A nanobody against a Rickettsia nuclease

The target was a PD-(D/E)XK nuclease superfamily protein, or possibly one domain of it, from an unclassified Rickettsia: MLGLINTLASDYIIDSERETGSGRADIMLIPRAGKQDNAIIIEYKICKSPEELESVAREGLEQIAKKRYEAKIKEYSHVQKIIKISMAFCGKEVALEYQL

The binder began as this nanobody: QVQLQESGGGLVQAGGSLRLSCAASGNTDNIIFMGWYRQAPGKEREFVAGIIVVEPDYADSVKGRFTISRDNAKNTVYLQMNSLKPEDTAVYYCAALEFFSRLLYWGQGTQVTVSS

Predicted starting complex, target first:
């Protein structure tokens, strides 16, 4: 089961990074030992049109896979797996891709 | 299934304040986004403010005037709206994204009217 955002501060070390001017942000949730077993990496982006939603979300998932976050997370021996989430927003519409 | 209930709308004079609430119920365990959109007559529904996991984000038109917050224990998100202007007049909708269904759920809306 995906951990709940309702307990995030008590269960996770939270590290976020926002790209200026792009509408993109990266959020890394590293579980505290004894609370949760899975780290979560989230990227989101605002996109121009609804037709781009799925491709932008898929692209964000690929960018998570390329990034240095896995090296940082490997420093935490209690982390069993990394959940990767990519979200794209356009107006009232959204697309979500993930790798569990 | 997720149900969203907005409250706190009403009529207010320009320069005034309102606080909107949105309570989520149902299958709320995996909501990863909650936020507010608004729709003025004859316009498209537009993003106002939201919390993506833990990060608040705001439309440029409301930055510095509106503050979004969340009560984690109650599955409730709040929108504190200060320094209200007539152009903020709209129906305000709560939205939530549930991770497994990939569905964006909507409330029924609450009217905010700002008189000059």

The site was largely hydrophobic. The target's strands offered Ile27, Tyr44, Met87, Phe89, Leu96 and Tyr98, with polar Ser16 and Arg18 facing CDR2 and the N-terminal segment beside CDR1. Numbering runs sequentially along each chain, not by an antibody scheme. Every structure and outcome here came from computation, and none from an assay. Each round changed the template, the best binder so far; replaced residues are the binder's, and the residues they touch are the target's.

Round 1. We begin in CDR2 with E55H. Glu55 had hydrogen-bonded to Ser16, leaned on Ile27 and formed a salt bridge with Arg18. The variant's predicted affinity increased, and it became the template. His55 gave up the salt bridge but hydrogen-bonded to both Ser16 and Tyr44 while touching Arg18 and Ile27. A polar ring probably suited this partly greasy spot better than a carboxylate.

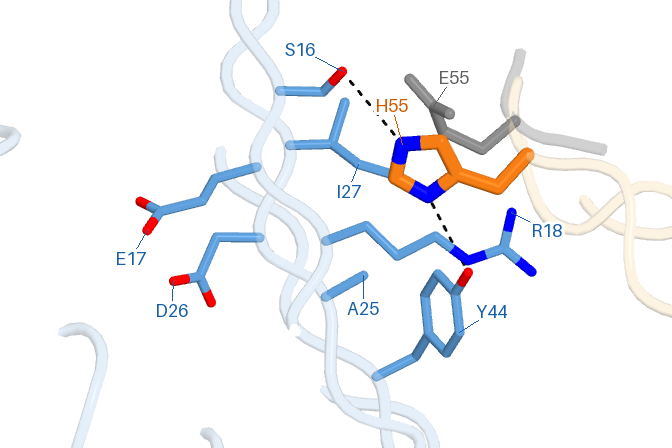
E55H near the target's Ser16, Arg18, Ile27 and Tyr44, with the old side chain gray, the new one orange and target residues blue. In every panel, a dashed line is a polar contact in that particular model; some don't hold up in repeat predictions, and the text doesn't count them.

Round 2. R102Y and L104I came together in CDR3. Arg102 had rested on Tyr98 and hydrogen-bonded to the Leu96 backbone, while Leu104 grazed Lys92. In predicted binding, this was a long step backward. The variant could not be placed with confidence, so contacts offered no explanation, and neither replacement could be singled out.

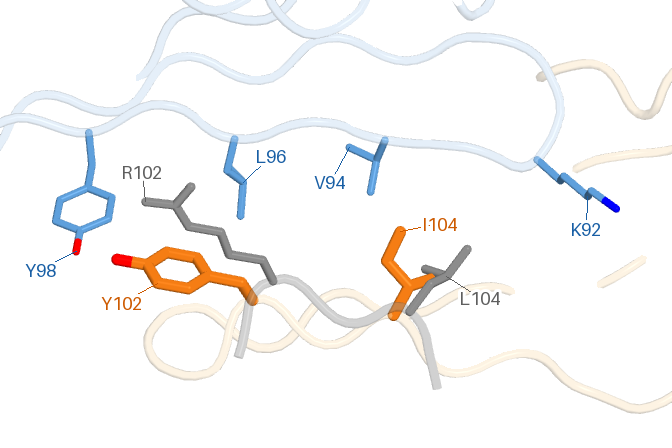
R102Y and L104I with the target's Lys92, Val94, Leu96 and Tyr98.

Round 3. N30F altered CDR1, where Asn30 had touched Leu2 and hydrogen-bonded to its backbone. The computed advantage went to the template. Phe30 only brushed Leu2 and Gly3, apparently sacrificing a hydrogen bond for little packing.

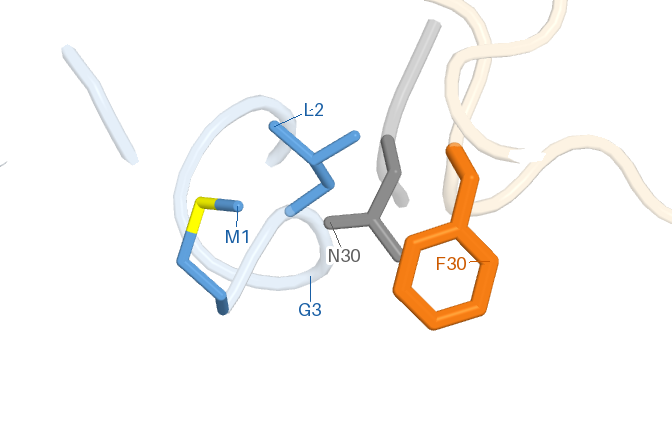
N30F beside the target's Met1, Leu2 and Gly3.

Round 4. Next came I52Y with R102K. Ile52 had lain against Tyr44 and Phe89, and Arg102 against Tyr98, with its bond to the Leu96 backbone. The predicted verdict was a gain, and both were carried forward. Tyr52 additionally reached Ile46, while Lys102 kept the bond and added packing on Leu96. Either extension of hydrophobic contact might have helped.

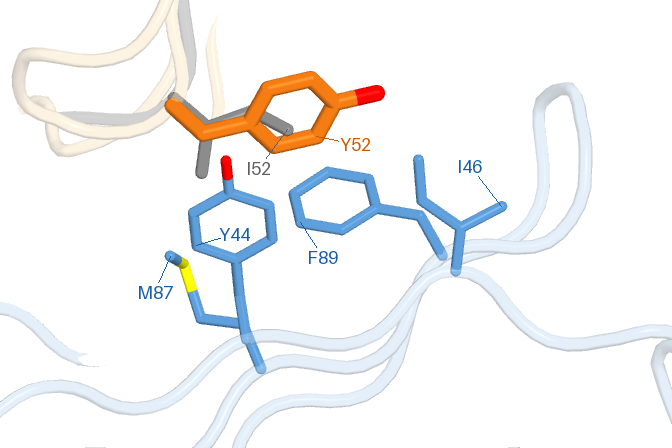
I52Y among the target's Tyr44, Ile46, Met87 and Phe89.

Round 5. N30F was tried on the new template, where Asn30 touched Met1 and Leu2 and still bonded to the Leu2 backbone. Predicted affinity decreased. Phe30 contacted only Leu2, and once again a side chain unable to hydrogen-bond seemed a poor partner for exposed backbone.

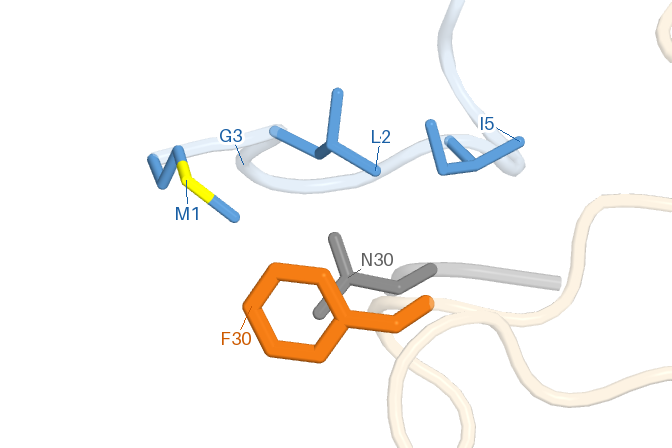
N30F near the target's Met1, Leu2, Gly3 and Ile5.

Round 6. F100M replaced a CDR3 ring that had made only glancing contact with Tyr98. In modelled binding it was an improvement, and it joined the template. Met100 settled against the target's Tyr98 and Leu100, perhaps because a flexible chain could follow this surface more closely.

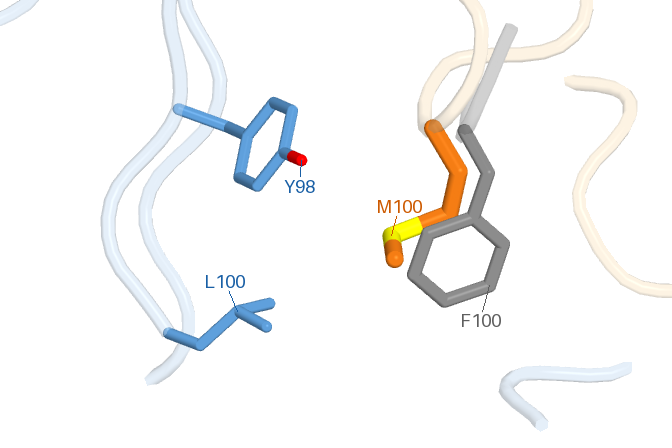
F100M beside the target's Tyr98 and Leu100.

Round 7. I31M changed a CDR1 residue that had packed against Ile5. The predicted comparison favored the template. Met31 scarcely reached Ile5, suggesting that compact, branched isoleucine sat better here.

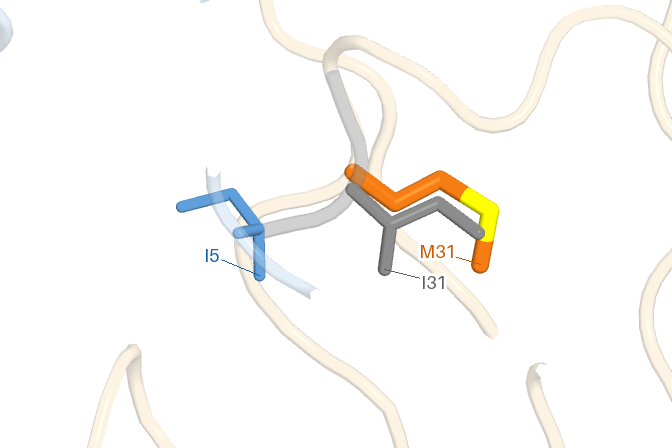
I31M next to the target's Ile5.

Round 8. I31Y was paired with M100L. Ile31 had contacted Ile5, and Met100 the target's Tyr98 and Leu100. The computed verdict was a heavy loss. Tyr31 just skimmed Ile5, the binder's new Leu100 did the same to Met1 and Tyr98, and its Asp29 lost a backbone hydrogen bond to Gly3. Looser packing in both loops was a plausible cause, though their shares were unknown.

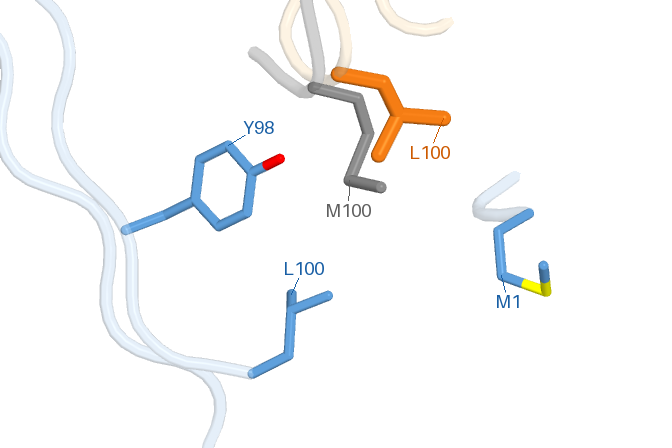
M100L with the target's Met1, Tyr98 and Leu100.

Round 9. I32L and L97R were made together. Ile32 had rested on Leu4 and Met87, and Leu97 on Phe89 and Leu96. Predicted affinity fell sharply, and no reliable binding arrangement emerged. Putting a charge against hydrophobic residues may have been costly, but the change at 32 could also have contributed.

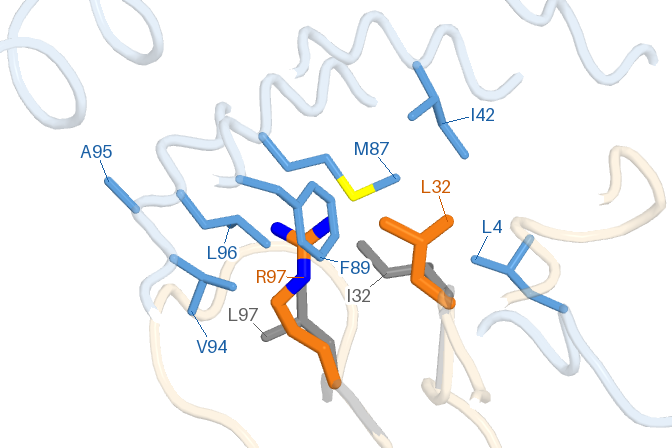
I32L and L97R, laid onto the earlier design's pose, near the target's Leu4, Met87, Phe89 and Leu96.

Round 10. F33K acted alone on the CDR1 ring that had packed against Phe89. For predicted binding, this was a major step backward, leaving the nanobody's position uncertain. Lysine presumably could not stand in for the aromatic contact, and its charge would be expensive to bury.

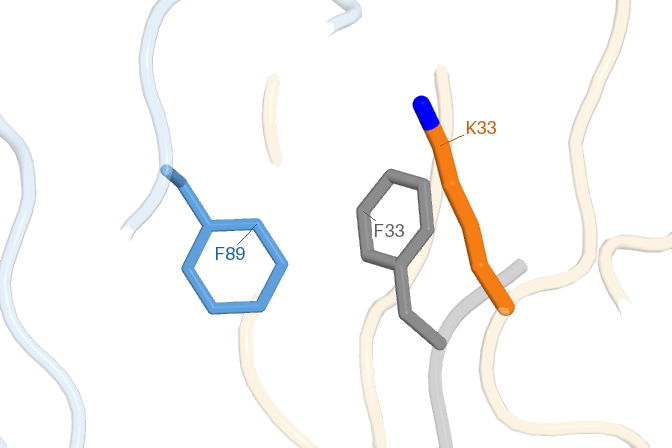
F33K opposite the target's Phe89.

Round 11. Y52I and H55A both fell in CDR2. Tyr52 had touched Tyr44 and Phe89, while His55 bonded to Ser16 and Tyr44 and lay against Arg18 and Ile27. The template held a large computed advantage. Ile52 kept both aromatic partners, but Ala55 retained only a faint touch on Tyr44, making the missing histidine the likelier cause.

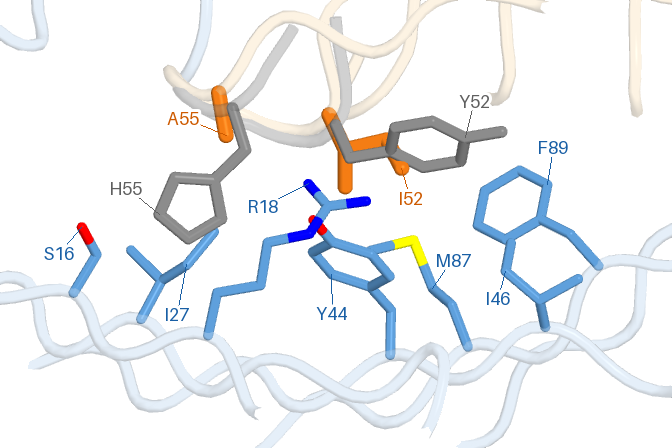
Y52I and H55A with the target's Ser16, Arg18, Ile27, Tyr44 and Phe89.

Round 12. Y52I was then made by itself, removing the ring that lay on Tyr44 and Phe89. The predicted verdict was neutral, and Tyr52 stayed. Ile52 covered the same pair. This pointed to H55A as the source of the previous loss, and cautioned against crediting tyrosine for the gain in round 4.

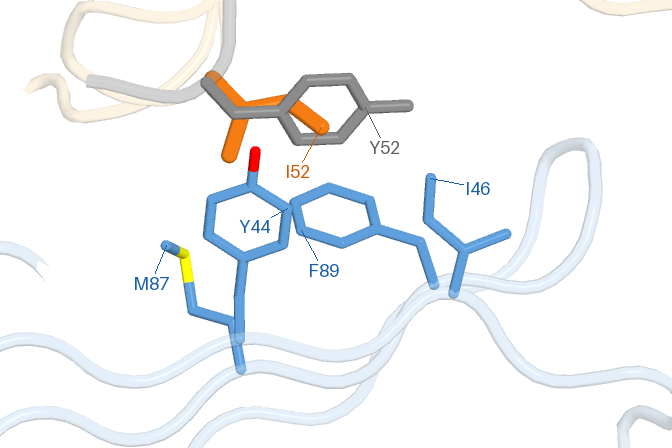
Y52I among the target's Tyr44, Ile46, Met87 and Phe89.

Round 13. I32V came with F99Y. Ile32 had contacted Leu4 and Met87, and Phe99 had spanned the target's Leu2, Ile85, Leu96, Tyr98 and Leu100. Predicted affinity increased, and both entered the template. Val32 kept only Met87, while Tyr99 held Ile85, Leu96 and Tyr98 and gained Ile83 in place of the other two. CDR1 also lost hydrogen bonds to Leu2 and Gly3. A better seat on the strands may have outweighed those losses, but neither replacement was isolated.

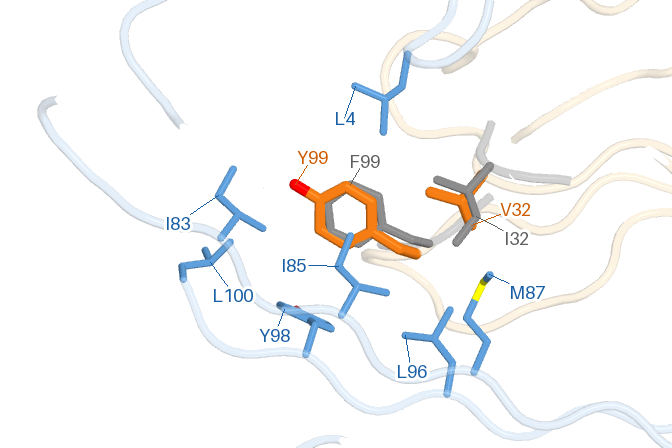
I32V and F99Y with the target's Leu4, Ile83, Ile85, Met87, Leu96 and Tyr98.

Round 14. M100F restored the original residue where Met100 now only grazed the target's Tyr98 and Leu100. In modelled binding it was neither a gain nor a loss, and methionine remained. Phe100 packed against Tyr98. Methionine's earlier edge therefore seemed to depend on its surroundings.

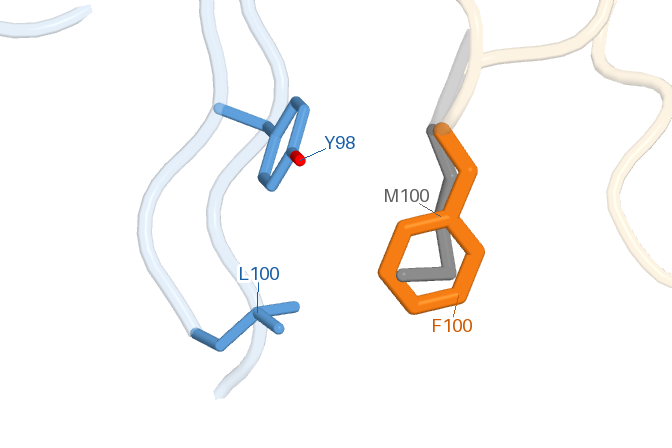
M100F beside the target's Tyr98 and Leu100.

Round 15. I31Y was tried alone, at a point when Ile31 had just a light contact with Leu4. The predicted advantage lay with the template. Tyr31 brushed Thr7, the nanobody shifted, and its framework Tyr37 lost hold of Gly91 and Lys92. The bulky ring may have disturbed the fit well beyond its own position.

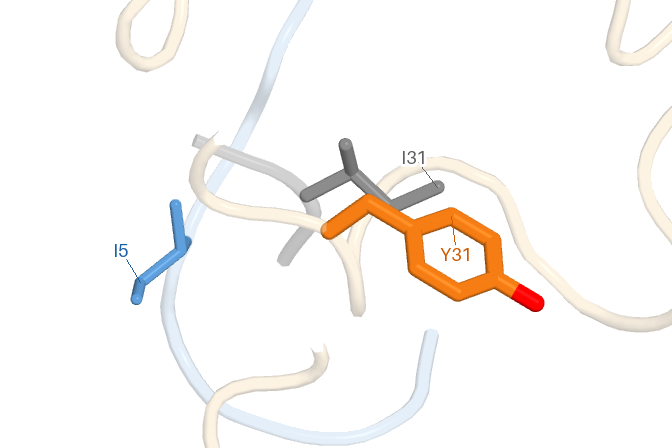
I31Y near the target's Ile5.

Round 16. G26R accompanied K102Y. Gly26 had no consistent partner, whereas Lys102 lay along Leu96 and Tyr98 and formed a salt bridge with Glu97. The computed verdict was a loss. Arg26 found no lasting contact, and Tyr102 kept the packing without the salt bridge. The missing charge was a reasonable suspect, though replacing glycine could also have altered CDR1.

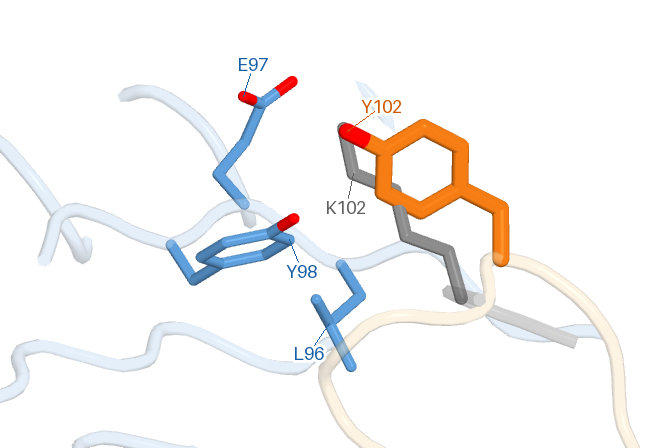
K102Y against the target's Leu96, Glu97 and Tyr98.

Round 17. Y52V shortened a side chain that now touched Tyr44, Ile46 and Phe89. Predicted affinity decreased. Val52 contacted Ile27, Tyr44, Met87 and Phe89, but the binder's Tyr37 lost Gly91 and its Val53 lost Ile42. Since isoleucine had been tolerated, valine was perhaps too short to reach its partners without pulling neighbors out of place.

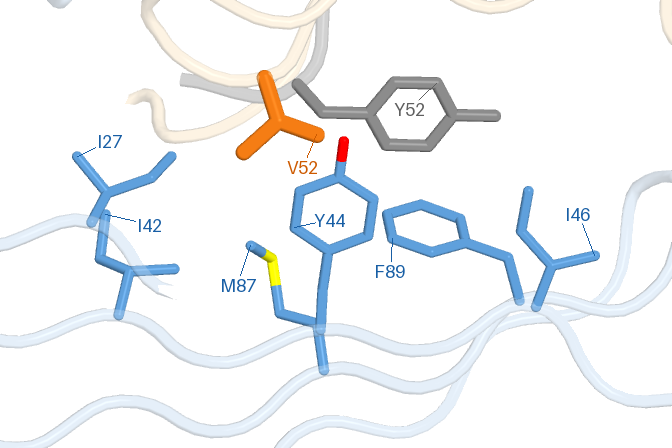
Y52V among the target's Ile27, Tyr44, Ile46, Met87 and Phe89.

Round 18. T28V exchanged a hydroxyl for a methyl in CDR1, where Thr28 had skimmed Met1, Leu2 and Gly3. Predicted binding was essentially unchanged, and Thr28 stayed. Val28 was similarly peripheral, brushing Leu2, Gly3 and Leu4. The binder's Asp29 and Asn30 gained backbone hydrogen bonds, with no evident benefit.

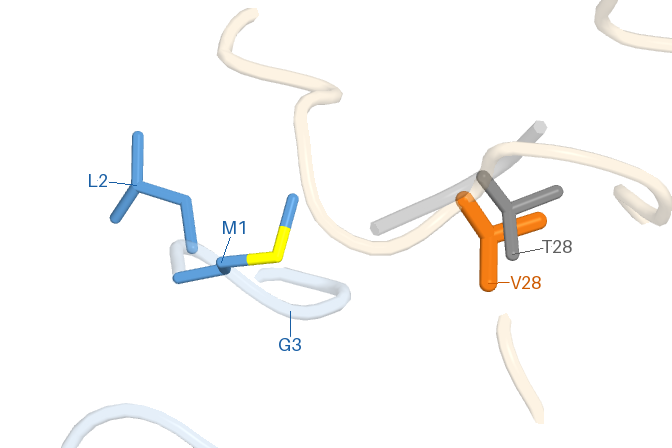
T28V beside the target's Met1, Leu2 and Gly3.

Round 19. Y99I removed the CDR3 ring that lay across Ile83, Ile85, Leu96 and Tyr98. The modelled advantage went to the template. Ile99 traded Ile83 for Leu2 and kept the rest, but probably covered this broad patch less fully than a flat ring.

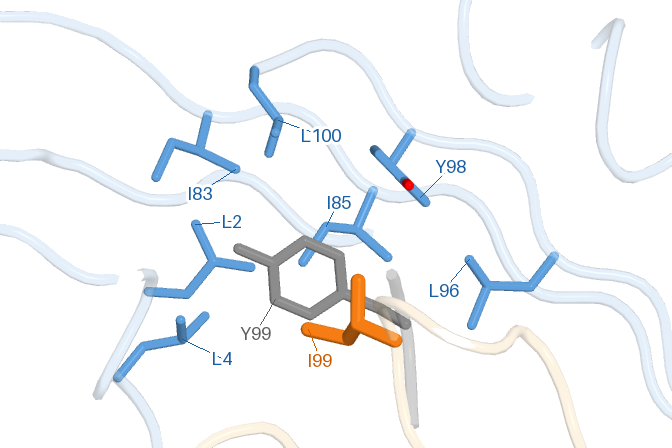
Y99I with the target's Leu2, Ile83, Ile85, Leu96 and Tyr98.

The best design was the template from round 13, carrying I32V, I52Y, E55H, F99Y, F100M and R102K. Its interface was modelled with confidence, and it was predicted to bind far better than the starting nanobody: QVQLQESGGGLVQAGGSLRLSCAASGNTDNIVFMGWYRQAPGKEREFVAGIYVVHPDYADSVKGRFTISRDNAKNTVYLQMNSLKPEDTAVYYCAALEYMSKLLYWGQGTQVTVSS

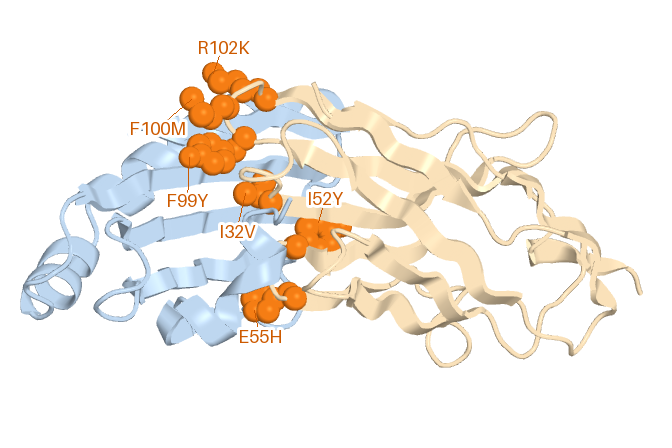
The whole final complex, with the target pale blue, the binder pale orange and side chains that differ from the start as orange spheres.

So what did this target want? The predictions favored hydrophobic cover for its strands: phenylalanine at binder position 33 against Phe89, tyrosine or isoleucine at 52 against Tyr44 and Phe89, and an aromatic ring at 99 over Ile85, Leu96 and Tyr98. Val32 and Leu97 completed that surface in the best design, although neither was tested alone.

Around it, they favored well-placed polar groups: histidine at 55, bonding to the target's Ser16 and Tyr44, and probably a positive side chain at 102 near its Glu97. The binder's Tyr37 was never replaced, but its bond to the Gly91 backbone disappeared in two losing variants. Position 28 accepted threonine or valine, and position 100 eventually accepted methionine or phenylalanine.

The predictions argued against charge facing the target's Phe89, phenylalanine in place of the binder's Asn30, methionine or tyrosine in place of its Ile31, and side chains as small as valine at 52 or, most likely, alanine at 55.